# Substitutions in a minibinder against a clostridial PH domain-containing protein

A leucine on a loop, flanked by basic residues, marked this site on a PH domain-containing protein from Clostridia. The starting design, an 83-residue minibinder, set helices against that loop and paired one of its strands with a strand of the target.

Target sequence: MKWIPGAGRAEDEQLEADYEKSTVQGKFRLGETYLFRKKALGVWYLAWREILWAYRQVEDVQSRLCCGTTNYEVEHLILVTEGGRRTDIRLEEKQDAETVLAWLARRNPATDIGFSPEKKEKYKN

Starting binder: NNEEEEDKDGYVVRRGESSEARNYRKISRRMERLYNNPGVTDEELEEFLIAVEDEEALYMVLADWEDKDPEFYKRIMKLLAEV

In silico complex, binder last:
């Protein structure tokens, strides 16, 4: 299994142990130490402690069809790590973002959660 | 990235060109550059594939390559199967 670091590198044994105990949530696996996402060339991972700021970004797509105006939303989870690095994960369901953020809050209480102009300025870069 | 953001109740709303269309175009351009490099190595192709954040967009781009150059398409698909 190929491990793809989202930020800092970790040892394979540690990743394997955490992954084996992880809980499936949509395209994610939620470990004690790591957030995992299966990718085409391996498993992406990011330690909860490395996430400095996380928030939802919602694409609001307005469609004007014969039956009037129809809006639909595309959910994104934005994860900000050291050095201002941003990871943008398009989600199939809003619940996936909400669940990941809840786990993040429990696993790393120091993390900033949610969007605000203050946090945008704090993590500028 | 020239996206507009609005602050709303702990999340941000984005309008404009869809992320799907933007990601498709970005991946398509990068893949074209790799294709036009006759010396491109499998390691370079793997690095690109690992760096792709939007895998749905990647597979849409690859679908175009199946017709455009089946041998390049097969080369990429072989790398993806080696996980």
């Amino acid at each position: 299994m190929k491990w793809i670091p989202g930020a800092g590198r970790a040892e394979d044994e540690q990743l394997e142990a955490d992954y084996e105990k992880s809980t499936v949530q949509g395209k994610f696996r939620l470990g004690e130490t790591y957030l995992f996402r299966k990718k085409a060339l391996g498993v992406w991972y990011l330690a909860w402690r490395e996430i400095l700021w996380a928030y939802r970004q919602v694409e609001d797509v307005q469609s004007r069809l014969c039956c009037g105006t129809t809006n639909y939303e595309v959910e994104h989870l934005i994860l900000v790590t050291e050095g201002g690095r941003r990871t943008d994960i398009r989600l199939e369901e809003k619940q996936d973002a909400e669940t990941v953020l809840a786990w993040l809050a429990r696993r790393n209480p120091a993390t900033d959660i949610g969007f605000s102009p203050e946090k945008k300025e704090k993590y500028k870069n | 990235n020239n996206e507009e953001e609005e602050d709303k109740d702990g999340y941000v709303v984005r309008r404009g060109e869809s992320s799907e269309a933007r990601n498709y175009r970005k991946i398509s351009r990068r893949m074209e550059r790799l294709y036009n490099n006759p010396g491109v190595t499998d390691e370079e192709l793997e690095e690109f594939l690992i760096a792709v954040e939007d895998e749905e967009a990647l597979y849409m781009v690859l679908a175009d390559w199946e017709d455009k150059d089946p041998e390049f398409y097969k080369r990429i698909m072989k790398l993806l199967a080696e996980v």

All structures and substitution effects described here were computed, not measured. Each step made one substitution in the template, meaning the best binder so far, beginning with the starting design.

## Lysine in place of Arg15

Carrying lysine in place of Arg15, the binder formed a weaker predicted interaction with the target than the template did. The arginine had made a salt bridge with target Asp60, whereas the variant could not be placed reliably. Since lysine kept the charge, arginine's broad guanidinium group may have mattered.

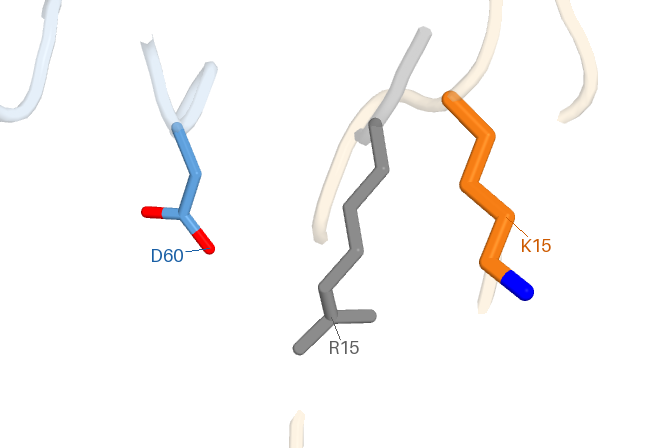
Lysine (orange) in place of binder Arg15 (gray), with target Asp60 (blue). In every panel, a dashed line is a polar contact in that particular model; the text counts only contacts that most of the models share.

## Threonine in place of Asp54

In the modelled complex, threonine in place of Asp54 was an affinity-reducing change. The aspartate, in a binder loop, had formed a salt bridge with target Arg90. Neutral threonine found no lasting partner, so losing the charge pair was the likely cost.

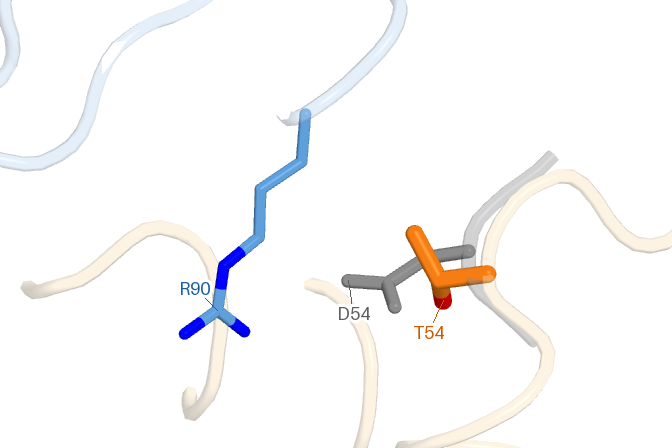
Threonine in place of binder Asp54, with target Arg90.

## Threonine in place of Leu49

This step concerned threonine in place of Leu49, which hurt predicted binding. From the binder's second helix, the leucine had rested against target Leu41. The variant gave no dependable pose, but a shorter, more polar side chain would plausibly cover that leucine poorly.

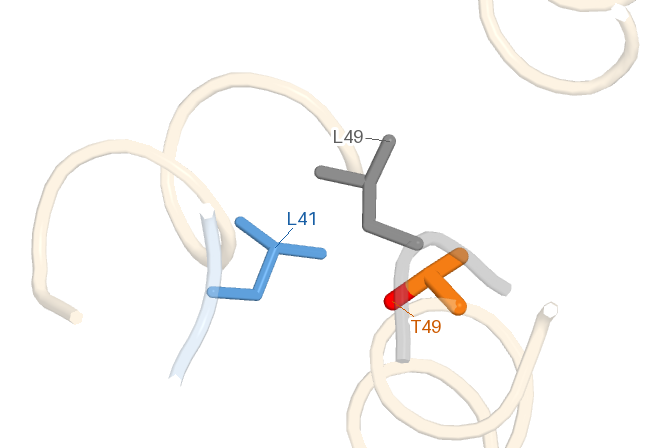
Threonine in place of binder Leu49, with target Leu41.

## Glutamine in place of Glu20

With glutamine in place of Glu20, predicted affinity stayed about level with the template's. Both side chains, on the binder's first helix, only grazed target Arg90, suggesting that the charge contributed little. The template was kept.

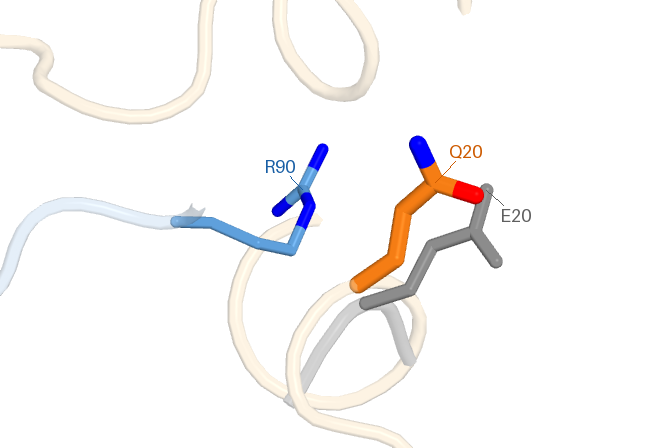
Glutamine in place of binder Glu20, with target Arg90.

## Tyrosine in place of Glu55

For predicted binding, tyrosine in place of Glu55 was harmful. The glutamate, in the binder's third helix, had lain against target Lys39 and Ala40 and hydrogen-bonded to the Ala40 backbone. The variant's placement was uncertain, though the rigid ring may have been too bulky beside that loop.

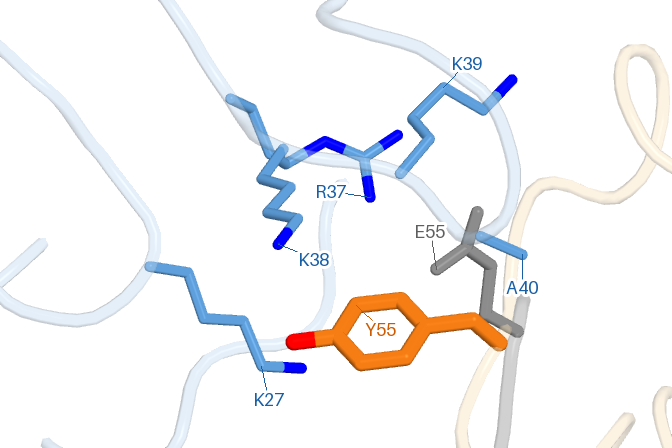
Tyrosine in place of binder Glu55, with target Arg37, Lys39 and Ala40.

## Glutamine in place of Ser19

Glutamine in place of Ser19 was expected to lower affinity sharply. The serine, in the binder's first helix, had hydrogen-bonded to target Glu59 through both backbone and side chain. No trustworthy pose emerged for the variant, perhaps because so close an approach left no room for a longer residue.

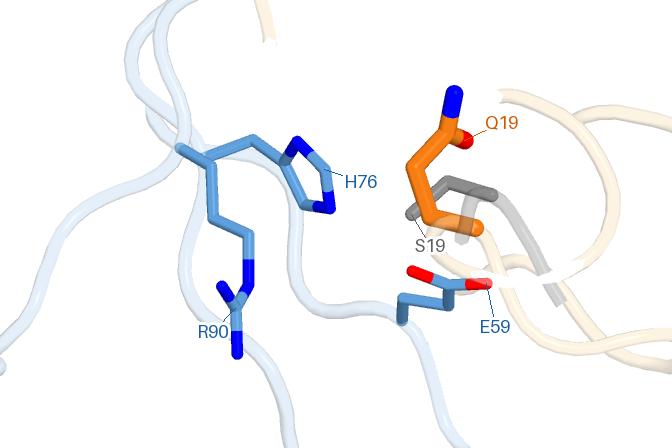
Glutamine in place of binder Ser19, with target Glu59, His76 and Arg90.

## Glutamine in place of Glu5

Carrying glutamine in place of Glu5, the binder formed a predicted interaction that roughly matched the template's. A salt bridge from the binder's first strand to target Lys120 disappeared and nothing steady replaced it, so that pair seemed dispensable. The template kept its glutamate.

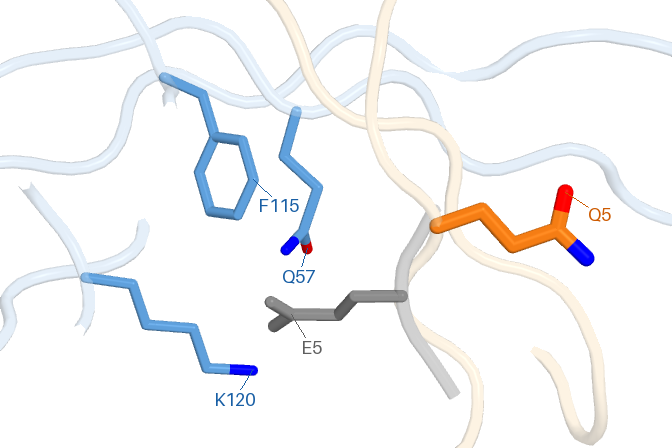
Glutamine in place of binder Glu5, with target Gln57, Phe115 and Lys120.

## Glutamine in place of Glu46

In the computed complex, glutamine in place of Glu46 was essentially affinity-neutral. The glutamate had only brushed target Lys2 and Leu41, and glutamine still brushed Leu41, so there was apparently little to lose. The substitution was not kept.

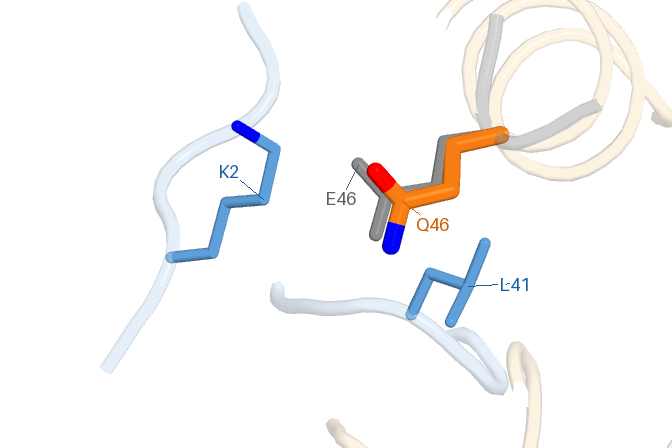
Glutamine in place of binder Glu46, with target Lys2 and Leu41.

## Arginine in place of Leu49

Next came arginine in place of Leu49, which badly hurt predicted binding. The leucine had made a nonpolar contact with target Leu41, and the variant had no reliable pose. A positive charge beside a hydrophobic residue, in an already basic region, could explain why arginine fared even worse than threonine.

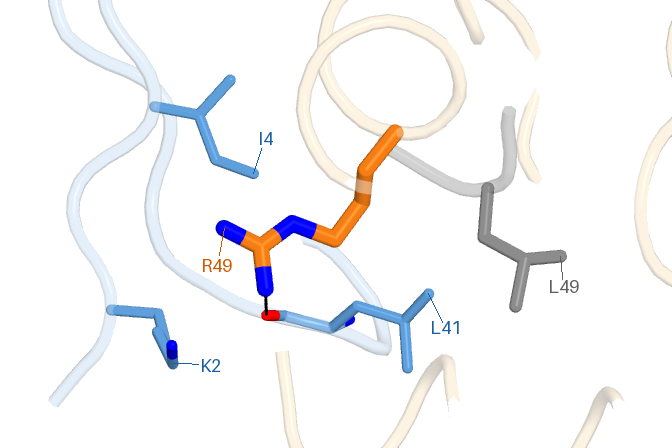
Arginine in place of binder Leu49, with target Lys2, Ile4 and Leu41.

## Glutamate in place of Ile50

With glutamate in place of Ile50, predicted affinity rose above the template's. Like isoleucine, glutamate lay against target Lys2, Ile4 and Leu41 and hydrogen-bonded through its backbone to Lys39, but it added a salt bridge with Lys2. Its methylene groups apparently preserved the packing while its tip met the charge.

Elsewhere, binder Glu46 settled against target Leu41, and binder Glu53 and Glu55 gained salt bridges with target Lys39 and Arg37, respectively. Binder Glu55 lost its hydrogen bond to target Ala40, and binder Leu80 left target Leu41. This variant became the template.

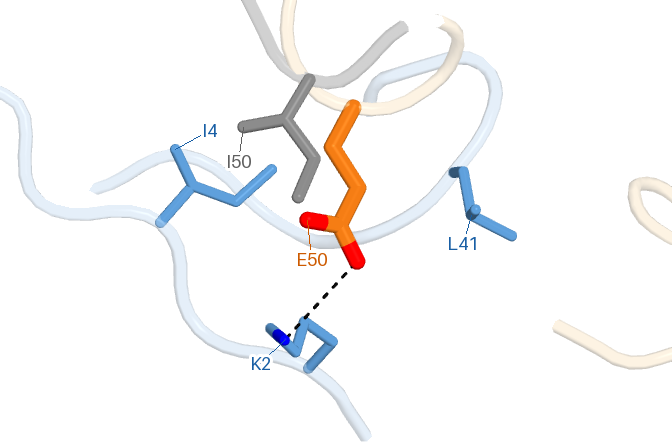
Glutamate in place of binder Ile50, with target Lys2, Ile4 and Leu41.

## Valine in place of Asp7

For predicted binding, valine in place of Asp7 was beneficial. The aspartate had touched target Phe115 in the starting design but had no stable contact in the current template. Valine, which is nonpolar and suits strands, sat against the ring. That apparently outweighed binder Arg14 losing salt bridges with target Glu59 and Asp88 and a hydrogen bond to His76. Val7 was carried forward.

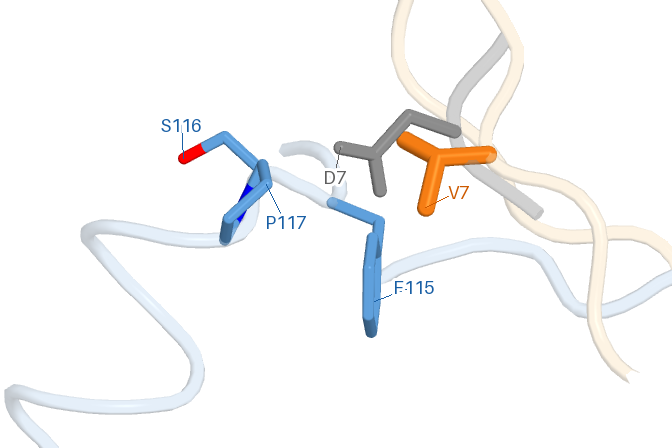
Valine in place of binder Asp7, with target Phe115, Ser116 and Pro117.

## Methionine in place of Gly10

Methionine in place of Gly10 was expected to lower affinity greatly. The glycine, in a binder loop, had made a main-chain hydrogen bond with target Phe115. Methionine instead leaned on target Arg56 and Val58, and the pose shifted. Binder Tyr11 lost those same partners and binder Glu5 lost its salt bridge, although binder Glu20 gained packing against target Arg90. The new side chain seemed to compete for the tyrosine's place.

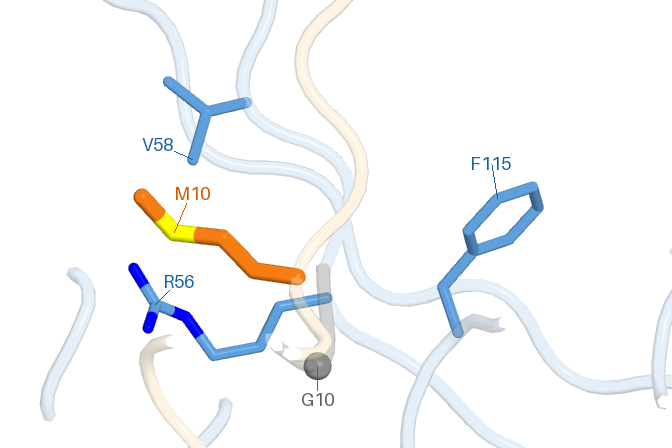
Methionine in place of binder Gly10, with target Arg56, Val58 and Phe115.

## Tryptophan in place of Leu49

Carrying tryptophan in place of Leu49, the binder formed a weaker predicted interaction than the template did. The ring still met target Leu41, but binder Leu80 moved from target Ala40 to Leu41, and binder Glu55 traded its salt bridge with target Arg37 for a hydrogen bond to the Ala40 backbone. Alongside threonine and arginine, this suggested that the position needed leucine's size as well as its hydrophobicity.

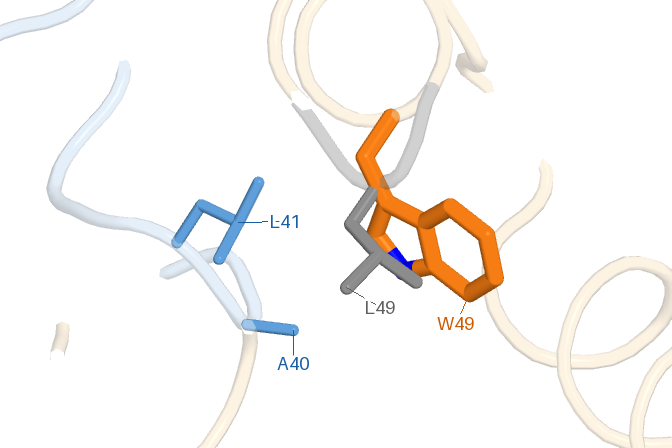
Tryptophan in place of binder Leu49, with target Ala40 and Leu41.

## Isoleucine in place of Gly10

In the modelled complex, isoleucine in place of Gly10 was an affinity-reducing change. Like methionine, it lodged against target Arg56 and Val58 and moved the binder. Binder Val7 came off target Phe115, binder Tyr11 stopped packing against target Arg56, and binder Glu5 lost its salt bridge. New main-chain hydrogen bonds, from binder Asp9 and Tyr11 to target Phe115 and Arg56 respectively, may have made the loss milder than with methionine.

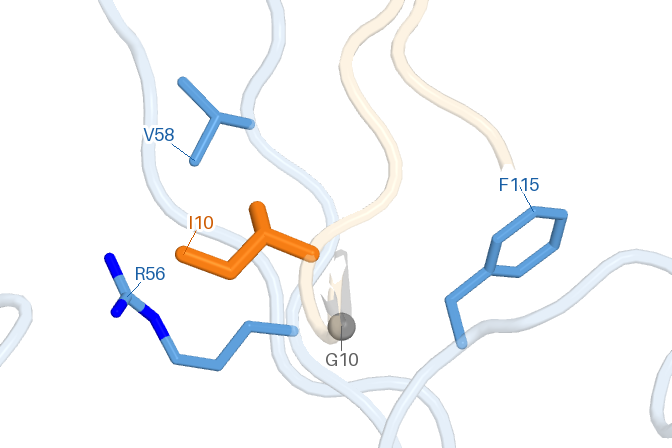
Isoleucine in place of binder Gly10, with target Arg56, Val58 and Phe115.

## Phenylalanine in place of Glu50

This step turned to phenylalanine in place of Glu50, which hurt predicted binding. The ring still touched target Lys2 and Leu41, but lacked the Lys2 salt bridge, the Ile4 contact and the backbone hydrogen bond to Lys39. Binder Glu46 and Glu55 also lost the contacts they had gained with Glu50. As in the comparison with isoleucine, an acid appeared to suit this spot better than nonpolar bulk.

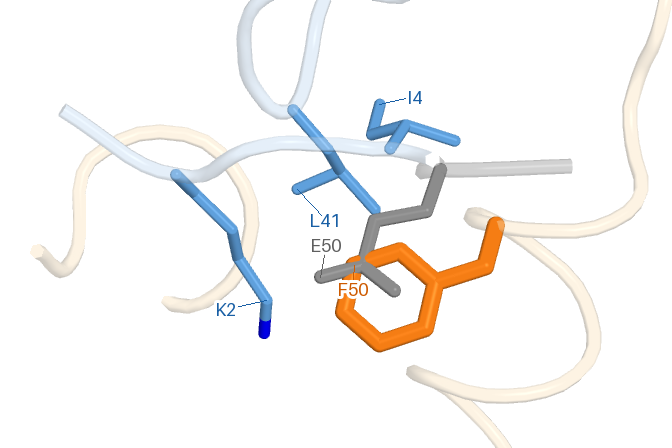
Phenylalanine in place of binder Glu50, with target Lys2, Ile4 and Leu41.

## Aspartate in place of Glu55

With aspartate in place of Glu55, predicted affinity stayed roughly level with the template's. The shorter acid remained against target Lys39 and Ala40, exchanging the salt bridge with target Arg37 for a hydrogen bond to the Ala40 backbone. Binder Tyr59 and Leu80 gained packing against target Ala40 and Leu41, respectively. The changes seemed to balance, and Glu55 stayed.

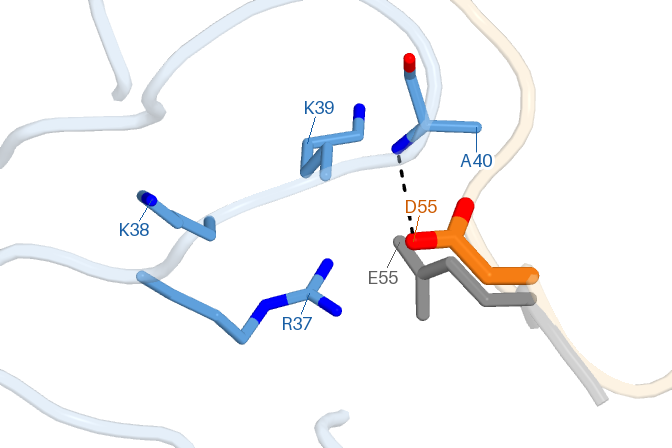
Aspartate in place of binder Glu55, with target Arg37, Lys38, Lys39 and Ala40.

## Asparagine in place of Tyr59

For predicted binding, asparagine in place of Tyr59 was of little consequence. The tyrosine, on the binder's third helix, had only skimmed target Ala40, and asparagine made no persistent contact, consistent with a peripheral position. The template was unchanged.

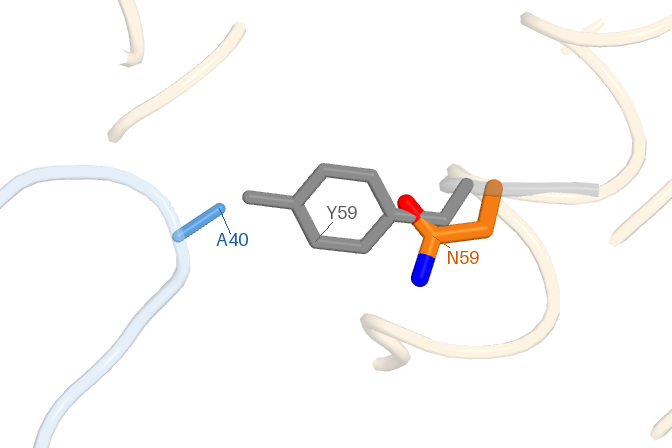
Asparagine in place of binder Tyr59, with target Ala40.

## Methionine in place of Glu20

Methionine in place of Glu20 was expected to raise affinity. Like glutamate, it made only glancing contact with target Arg90, so its own contacts did not explain the gain. Neighboring binder Ser19 acquired a hydrogen bond to that arginine, hinting at an indirect effect. Removing the charge was probably not enough, since glutamine had made little difference. Met20 joined the template.

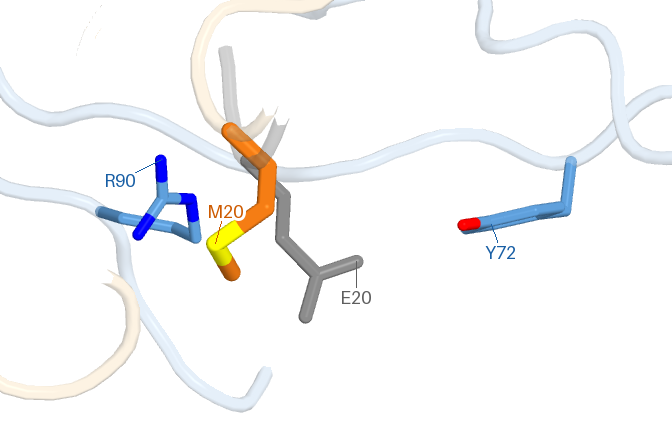
Methionine in place of binder Glu20, with target Tyr72 and Arg90.

## Lysine in place of Tyr11

Carrying lysine in place of Tyr11, the binder formed a weaker predicted interaction than the template did. The tyrosine had covered target Arg56 and Val58; lysine kept Val58 and formed a salt bridge with target Glu73. Binder Glu5 gained polar contacts too, but main-chain hydrogen bonds from binder Gly10, Val12 and Arg14 to target Phe115, Arg56 and Asp60, respectively, were lost. The new contacts apparently could not make up for frayed strand pairing.

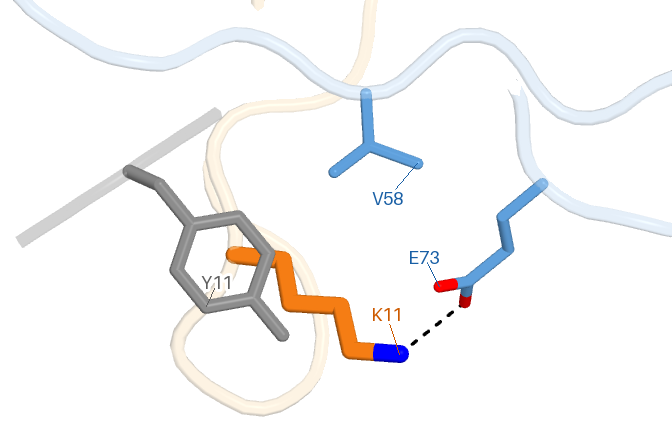
Lysine in place of binder Tyr11, with target Val58 and Glu73 and the old binder laid onto the new pose.

## The best-ranked design

The best design carried valine in place of Asp7, methionine in place of Glu20 and glutamate in place of Ile50. Its predicted binding ranked far above the starting design's, and its interface was modelled with confidence.

Final binder: NNEEEEVKDGYVVRRGESSMARNYRKISRRMERLYNNPGVTDEELEEFLEAVEDEEALYMVLADWEDKDPEFYKRIMKLLAEV

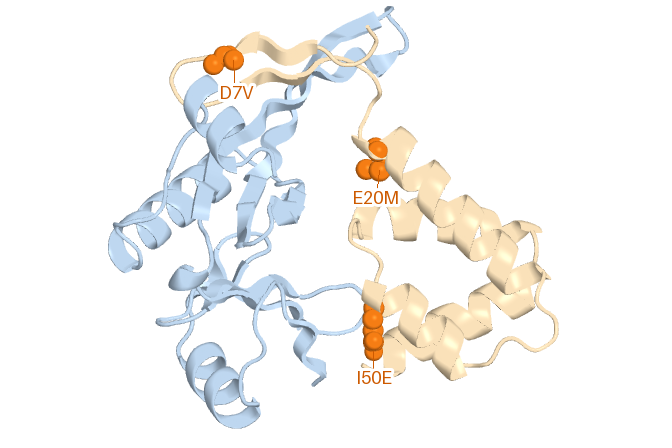
The whole final complex, with the target pale blue, the binder pale orange and the side chains that differ from the start as orange spheres.

## What this target wants from a binder

The predictions favored intact backbone pairing, with binder Val12 and Arg14 running along target Arg56, Val58 and Asp60. Around that strand, they preferred a binder with nonpolar valine at position 7 against target Phe115, glycine at 10, tyrosine at 11, arginine at 15 facing target Asp60, and a small serine at 19 beside target Glu59. Methionine was favored at binder position 20, for less clear reasons.

At target Leu41, the preferred partner was a medium-sized hydrophobic residue, binder Leu49. The basic surroundings favored acids: binder Glu50 for target Lys2, binder Asp54 for target Arg90, and either glutamate or aspartate at binder position 55. Binder positions 5, 46 and 59 tolerated the amides tried there.

The predictions most strongly disfavored arginine at binder position 49, a longer side chain at 19 and added bulk at 10, especially methionine. Aromatic rings at 49, 50 and 55 also fared poorly, as did new salt bridges that came at the expense of backbone pairing.